Engineer: The target is a polyketide cyclase/dehydrase/lipid transport protein from Actinomycetes.

Target sequence: MCVRTATSNDVAAANSRSAENRSAEVGRSTYPGGVIEIGSRARTLPAPPSVVWRSLVEPRRVGARPWLVLLADEVEPVVLVAEEPSAVVWSSLWPSRPDDRVRFGLVAAGDGGTVLRFTLLTPDGMPDPSKTGHLRRRMNELLFAGLRYSYGQ

Starting minibinder: DLFEKLQYVNAKNITVIQGGKERVYKNVDAWYSKKTKKLMLLAFVGGKQKLFQYPATPDMEVIIEPKQ

Backbone model:
């Protein structure tokens, strides 16, 4: 078995961005500046961080495998932060909560996959429990069914 | 080791030679799946991104032409 490089020159390196401190896995923490966490969940996806990162940053790339199937009451996210391959922040999918954010963290899983964590954040206080459940469920469906299956599960 | 070289690559072209056959993939992300022991390729064919999987075998050769 032989793997070799014919030529290498990769200019896209490099706009490294400051790493944000993340409040890992604290389900009820309040972030600095009055932003609070609605919910967070991590799962392993069967593709490397750069592949997953590109899917999150360019879900509508021409010819891409479709995965981001929005409900009638949802809107396209705007990518507010993109740090390849480890971080993405989206604007809210929900017009009724326009200041919410979705933060993504991506870490290599060691098996060729990615541990993807989403964190729903709000400056506006927790939604009621029914809305909170819906927002969490929608993120799970989009990422851990839709996106996950787009990598050939 | 194949795993080391193919943790992840985004390439202009990748050529896979296996079982006496050669296939060329363009505008391609490639990685090795340790869980399934397969070379994974996500490549554009006819303007659509498609997934290809190859079991890692001793006769496999993988030639990577990186992007500029």
């Amino acid at each position: 078995m032989c793997v070799r490089t014919a030529t290498s020159n990769d200019v896209a390196a490099a706009n490294s961005r400051s790493a944000e401190n993340r409040s890992a896995e604290v389900g009820r923490s309040t972030y600095p500046g009055g932003v609070i966490e609605i919910g967070s969940r991590a799962r392993t996806l069967p593709a490397p961080p750069s592949v997953v990162w590109r899917s999150l940053v360019e879900p509508r790339r021409v010819g891409a495998r479709p995965w981001l199937v929005l409900l009638a009451d949802e809107v396209e996210p705007v990518v507010l932060v993109a740090e390849e391959p480890s971080a993405v922040v989206w604007s809210s999918l929900w017009p009724s909560r326009p200041d919410d954010r979705v933060r993504f963290g991506l870490v290599a899983a060691g098996d060729g996959g990615t541990v993807l964590r989403f964190t729903l954040l709000t400056p506006d206080g927790m939604p009621d429990p029914s809305k909170t459940g819906h927002l969490r469920r929608r993120m799970n469906e989009l990422l851990f069914a839709g996106l996950r299956y787009s990598y050939g599960q | 080791d194949l795993f080391e070289k193919l943790q992840y690559v985004n390439a202009k072209n990748i050529t896979v030679i296996q079982g006496g056959k050669e296939r060329v993939y363009k505008n391609v992300d490639a990685w090795y799946s340790k869980k399934t022991k397969k070379l994974m390729l996500l490549a554009f064919v006819g303007g659509k991104q498609k997934l290809f999987q190859y079991p890692a075998t001793p006769d496999m050769e993988v030639i990577i032409e990186p992007k500029q």

Analyst: All structures and binding effects here are computed predictions, not laboratory measurements.

Engineer: Does K34→Y + G47→N in the binder favour or disfavour binding?

Analyst: It disfavours predicted binding. Binder position 34 keeps its backbone hydrogen bond to target D111, and 47 still grazes target G63, so the contacts don't explain the loss.

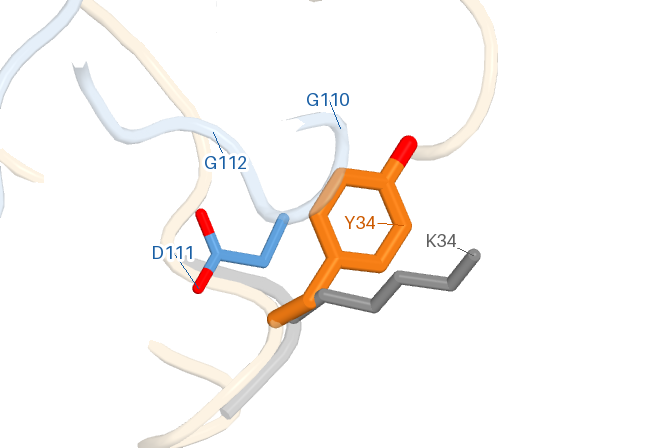
K34→Y, with the old side chain gray, the new one orange, and target G110, D111 and G112 blue. The close-ups each come from a single predicted structure, whose polar contacts are dashed; the description keeps to bonds found in a majority of the models.

Engineer: Is Q49→I + V62→I bad news for binding?

Analyst: Yes, very bad news in the prediction. Binder Q49 makes a backbone hydrogen bond to target G63, and binder V62 pairs likewise with target C2 and R4. The candidate cannot be placed reliably, and neither change can be singled out.

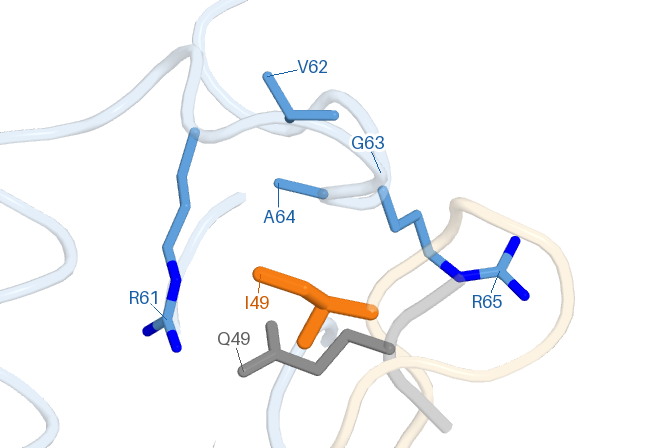
Q49→I with target R61 through R65.

Engineer: What does K35→E do to binding?

Analyst: It impairs predicted binding. The binder's loop lysine lies beside target D111, and glutamate puts a like charge there, probably causing repulsion.

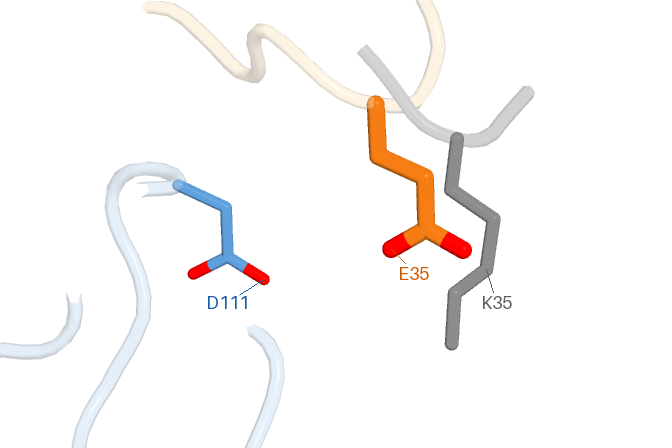
K35→E with target D111.

Engineer: Does F3→Y + Q49→E favour or disfavour binding?

Analyst: It is predicted to do neither, so neither change is kept. Binder Y3 reaches target G110 and D111, where phenylalanine had no steady contact. Binder E49 keeps the backbone bond and adds a salt bridge to target R61, yet there is no net gain.

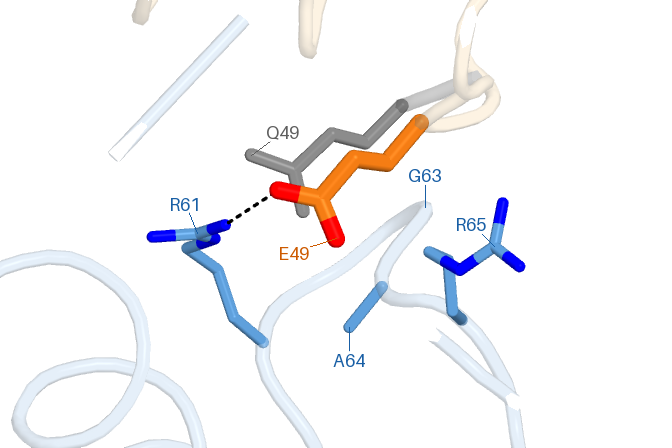
Q49→E with target R61, G63, A64 and R65, the old binder overlaid on the new pose.

Engineer: Is G47→M bad news?

Analyst: No, neither good nor bad, as modelled. This binder loop position brushes target G63, and the much larger methionine adds only a glancing contact with target V62.

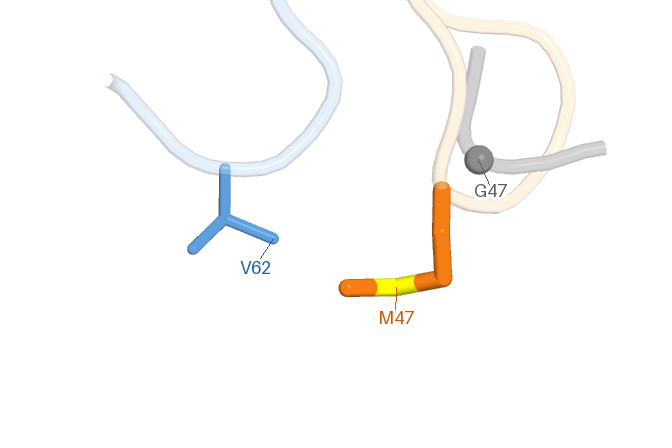
G47→M with target V62.

Engineer: Explain what L51→A does.

Analyst: It leaves predicted binding about unchanged. Either side chain on this binder strand only skims target R65, Y151 and G152, suggesting that leucine's bulk contributes little.

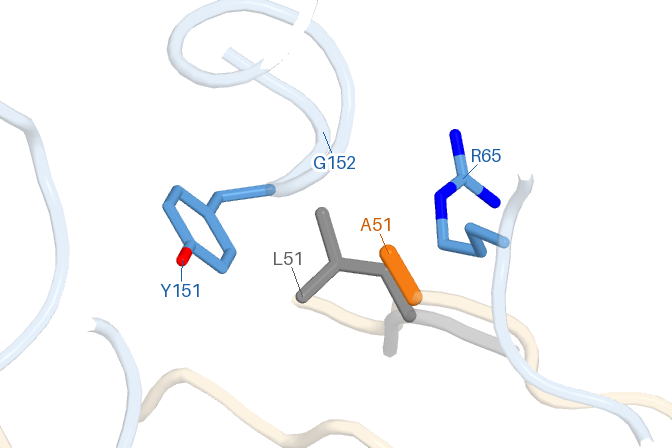
L51→A with target R65, Y151 and G152.

Engineer: Does Y8→L favour or disfavour binding?

Analyst: It disfavours modelled binding. Binder Y8 rests against target P48, S50 and V51, and with leucine the placement becomes uncertain. A broad aromatic ring may cover that patch better.

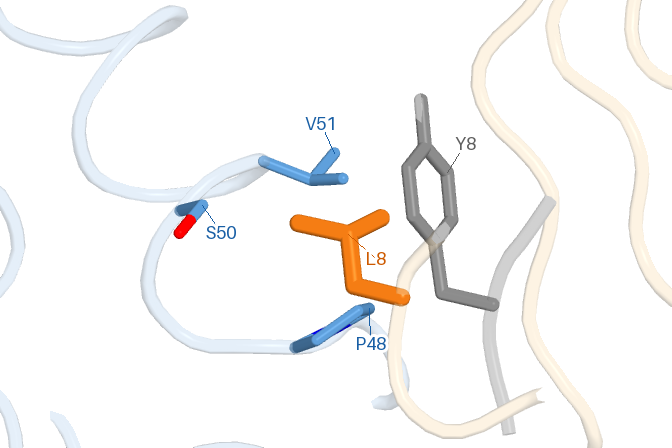
Y8→L with target P48, S50 and V51.

Engineer: Is P66→T bad news?

Analyst: No, the prediction is about level. The binder's loop proline sits against target T5, while threonine trades that for faint contacts with target T7, N9 and D10.

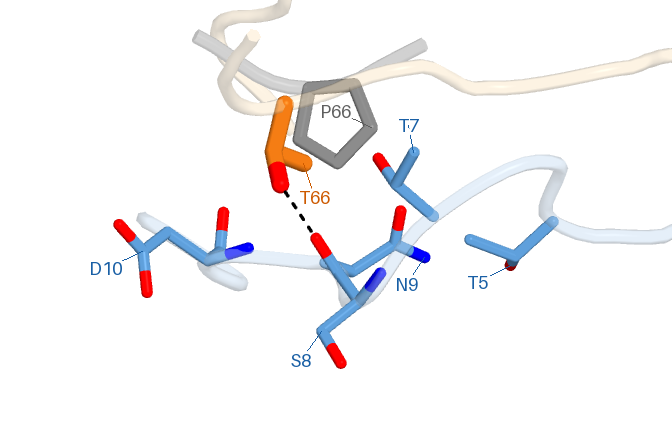
P66→T with target T5 and T7 through D10.

Engineer: What does L2→H + F44→H do?

Analyst: It greatly impairs predicted binding. Binder L2 contacts target M1 and V3, and binder F44 lies against target R61 and G63. With the histidines, no dependable arrangement emerges. Their polarity may spoil either contact or both.

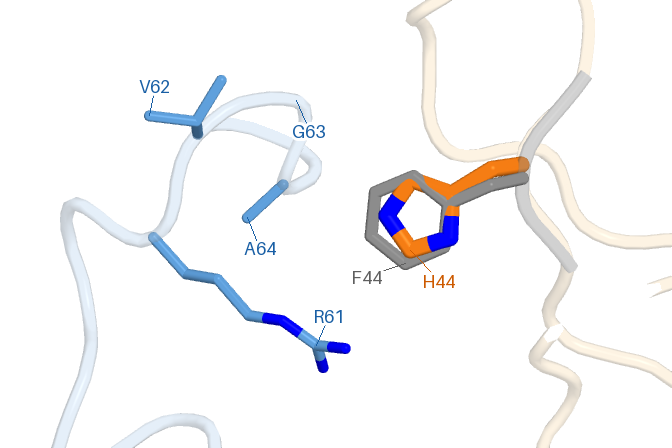
F44→H with target R61 through A64, overlaid on the parent's pose.

Engineer: Does F3→Y + V62→I favour or disfavour binding?

Analyst: It favours predicted binding, and this candidate becomes the parent. Binder Y3 again reaches target G110 and D111, and binder W31 gains target G112. Binder I62, branched like valine and suited to a strand, keeps the backbone bonds and the contact with target V3. Neither change is isolated, but Q49→I now looks the likelier cause of the earlier loss.

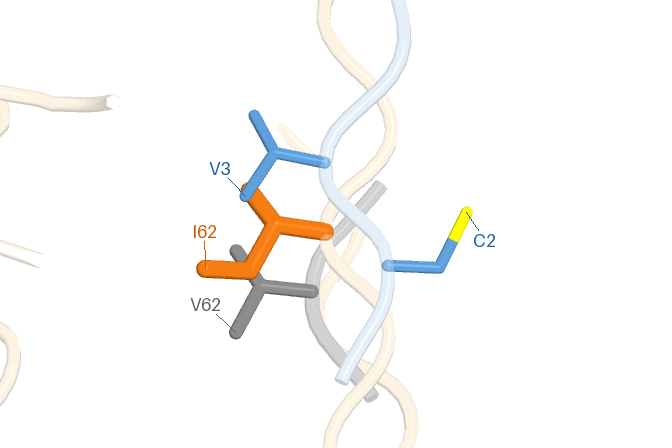
V62→I with target C2 and V3.

Engineer: Is Q49→K bad news?

Analyst: Yes, predicted binding falls sharply. The parent's Q49 bonds to the backbone of target G63, whereas the candidate has no trustworthy placement. Lysine may be repelled by target R61 and R65.

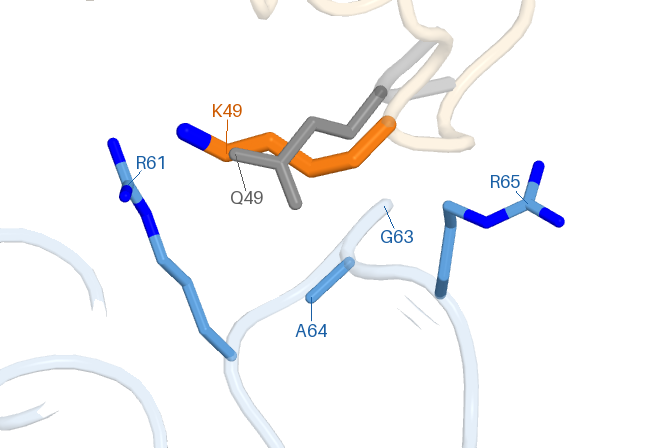
Q49→K with target R61, G63, A64 and R65, overlaid on the parent's pose.

Engineer: Explain what W31→V + Y32→N does.

Analyst: It severely impairs modelled binding, leaving the pose unresolved. Binder W31 covers target A47, P48, V51 and G112, while its strand neighbour Y32 only grazes target D111 and G112. Losing the large tryptophan ring is the likelier cause, though the changes come together.

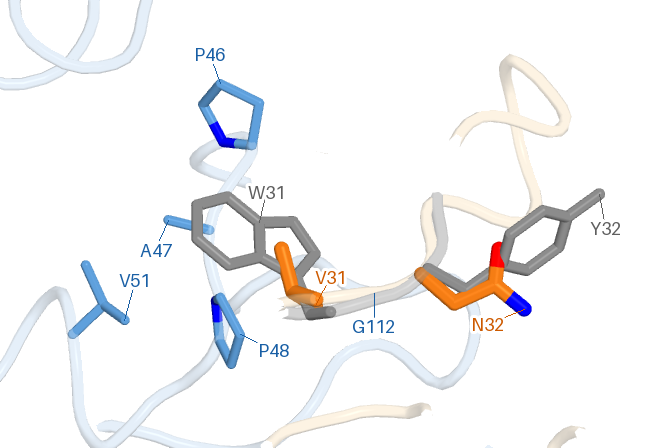
W31→V + Y32→N with target P46, A47, P48, V51 and G112, overlaid on the parent's pose.

Engineer: Does Q7→K favour or disfavour binding?

Analyst: It favours predicted binding, and K7 joins the parent. Both residues in this binder loop merely brush target P48, so the contacts don't explain the gain.

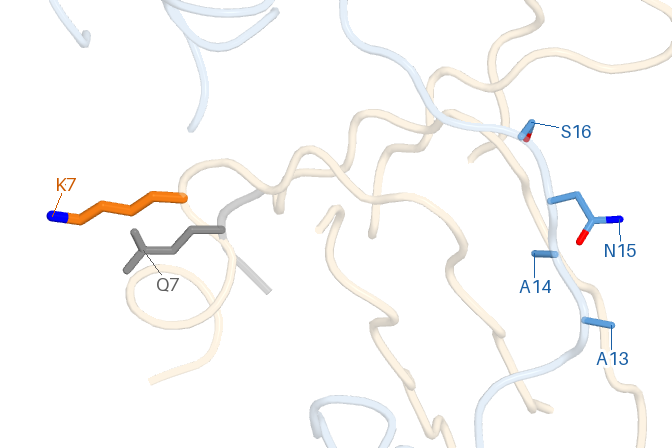
Q7→K with target A13 through S16.

Engineer: Is Y3→W + F44→S bad news?

Analyst: Yes, the computed loss is large. Binder Y3 meets target G110 and D111, and binder F44 meets target R61 and G63, but the candidate cannot be positioned with confidence. Both candidates replacing F44 fare badly, hinting that its phenyl ring matters, though each carries another change.

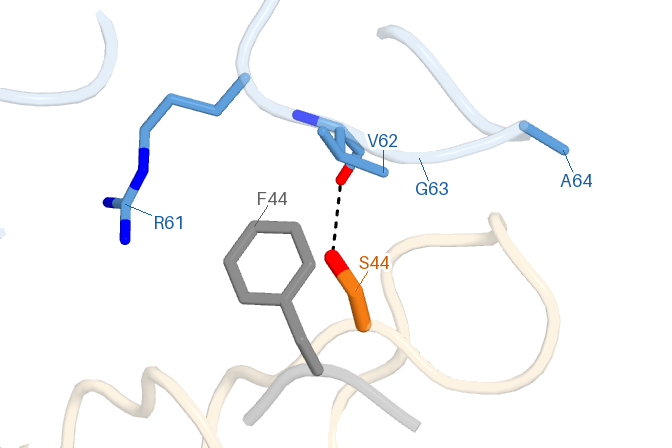
F44→S with target R61 through A64.

Engineer: What does L42→I + T57→V do?

Analyst: It greatly impairs predicted binding. Binder strand position 42 swaps a faint contact with target R65 for one with Y151. Binder loop position 57 goes from grazing target M1 to a backbone hydrogen bond with it. These contacts don't account for the drop.

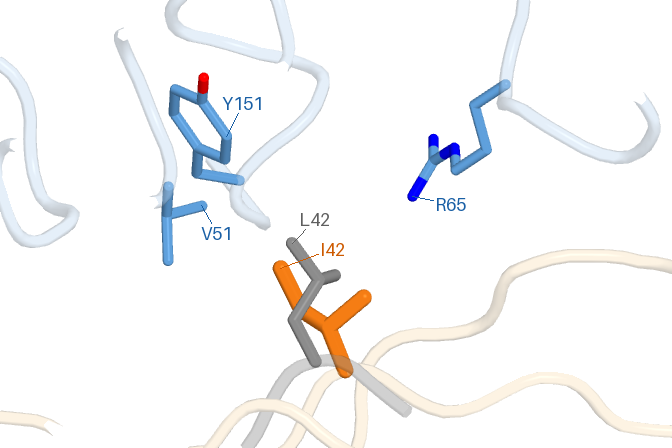
L42→I with target V51, R65 and Y151.

Engineer: Does S33→N + A56→V favour or disfavour binding?

Analyst: It favours modelled binding, and both changes enter the parent. Binder V56 settles against target M1, which alanine hardly reached. Binder position 33 still only skims target D111, but binder K35 gains a salt bridge to it, while binder K34 loses a hydrogen bond to target G110. The hydrophobic contact and the charge pair may both help.

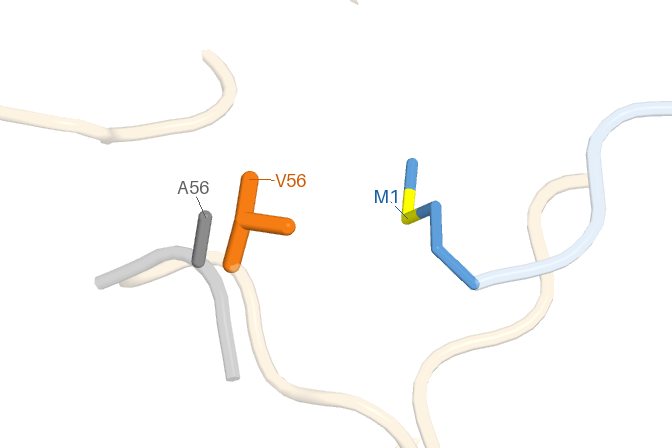
A56→V with target M1.

Engineer: Is K5→P + P66→N bad news?

Analyst: Yes, weaker binding is expected. Binder position 5 has no steady contact either way, and N66 loosens proline's contact with target T5. The pose shifts, separating binder L2 from target M1 and binder Y3 from target G110 and D111. Proline at 5 might distort that binder loop.

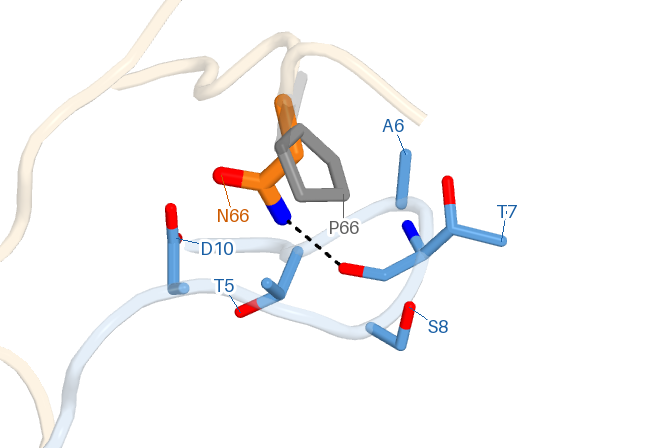
P66→N with target T5 through S8 and D10.

Engineer: Explain what Q49→D does.

Analyst: It strongly impairs predicted binding. Binder D49 keeps the backbone bond and gains a salt bridge to target R61, as binder D29 does to target R54. But the pose shifts, and binder F44 leaves target R61 and G63. The shorter side chain may form its charge pair at that ring's expense.

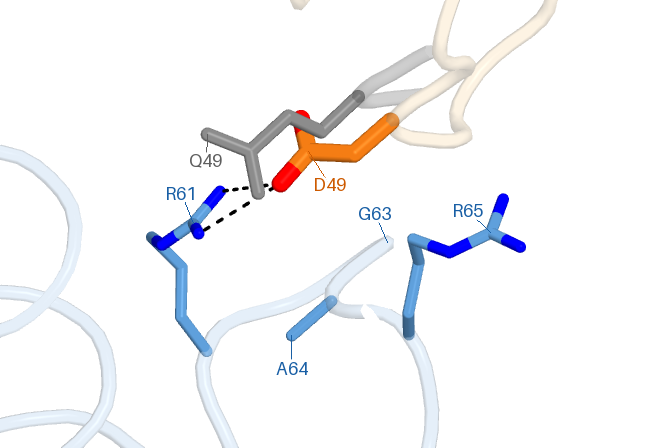
Q49→D with target R61, G63, A64 and R65.

Engineer: Does E4→F + I62→V favour or disfavour binding?

Analyst: It disfavours predicted binding. Binder position 4 still has no steady contact, and 62 keeps its contacts with target M1 through R4. The pose moves, however, and binder L2 and Y3 lose target M1, G110 and D111. Either change could be responsible.

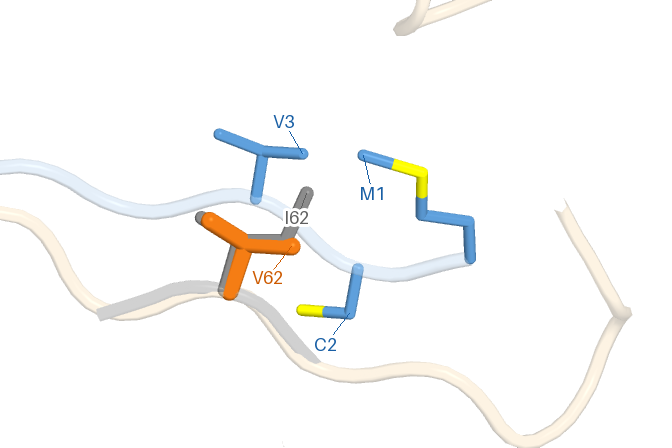
I62→V with target M1, C2 and V3, the old binder overlaid on the new pose.

Engineer: Which design comes out best?

Analyst: The one carrying F3→Y + Q7→K + S33→N + A56→V + V62→I, which has a confidently modelled interface and is predicted to bind far better than the start.

Final sequence: DLYEKLKYVNAKNITVIQGGKERVYKNVDAWYNKKTKKLMLLAFVGGKQKLFQYPVTPDMEIIIEPKQ

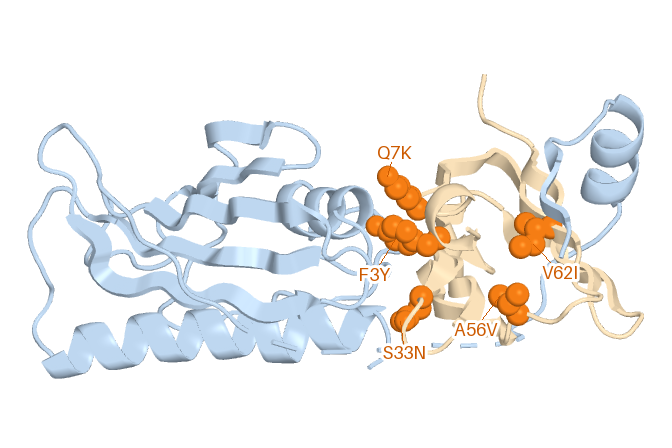
The final complex, with the target pale blue, the binder pale orange and the changed side chains as orange spheres.

Engineer: What does this target want from a binder?

Analyst: The predictions favour backbone pairing of binder P58, M60, I62 and I64 with target M1, C2, R4 and A6, with hydrophobic side chains at binder 56 and 62 against target M1. They favour aromatic rings at binder 8 and 31 over target P48 and V51, and probably at 44 against target R61 and G63. Near target D111, they favour lysine at binder 35 and probably tyrosine at 3. Lysine at binder 7 helps for reasons the contacts don't show.

They argue against a negative charge at binder 35 and against shrinking those aromatic residues. At binder 49, glutamine is the safest choice and glutamate seems tolerated, while lysine, aspartate and probably isoleucine are best avoided. A new salt bridge is no assurance of better predicted binding when existing contacts are lost with it.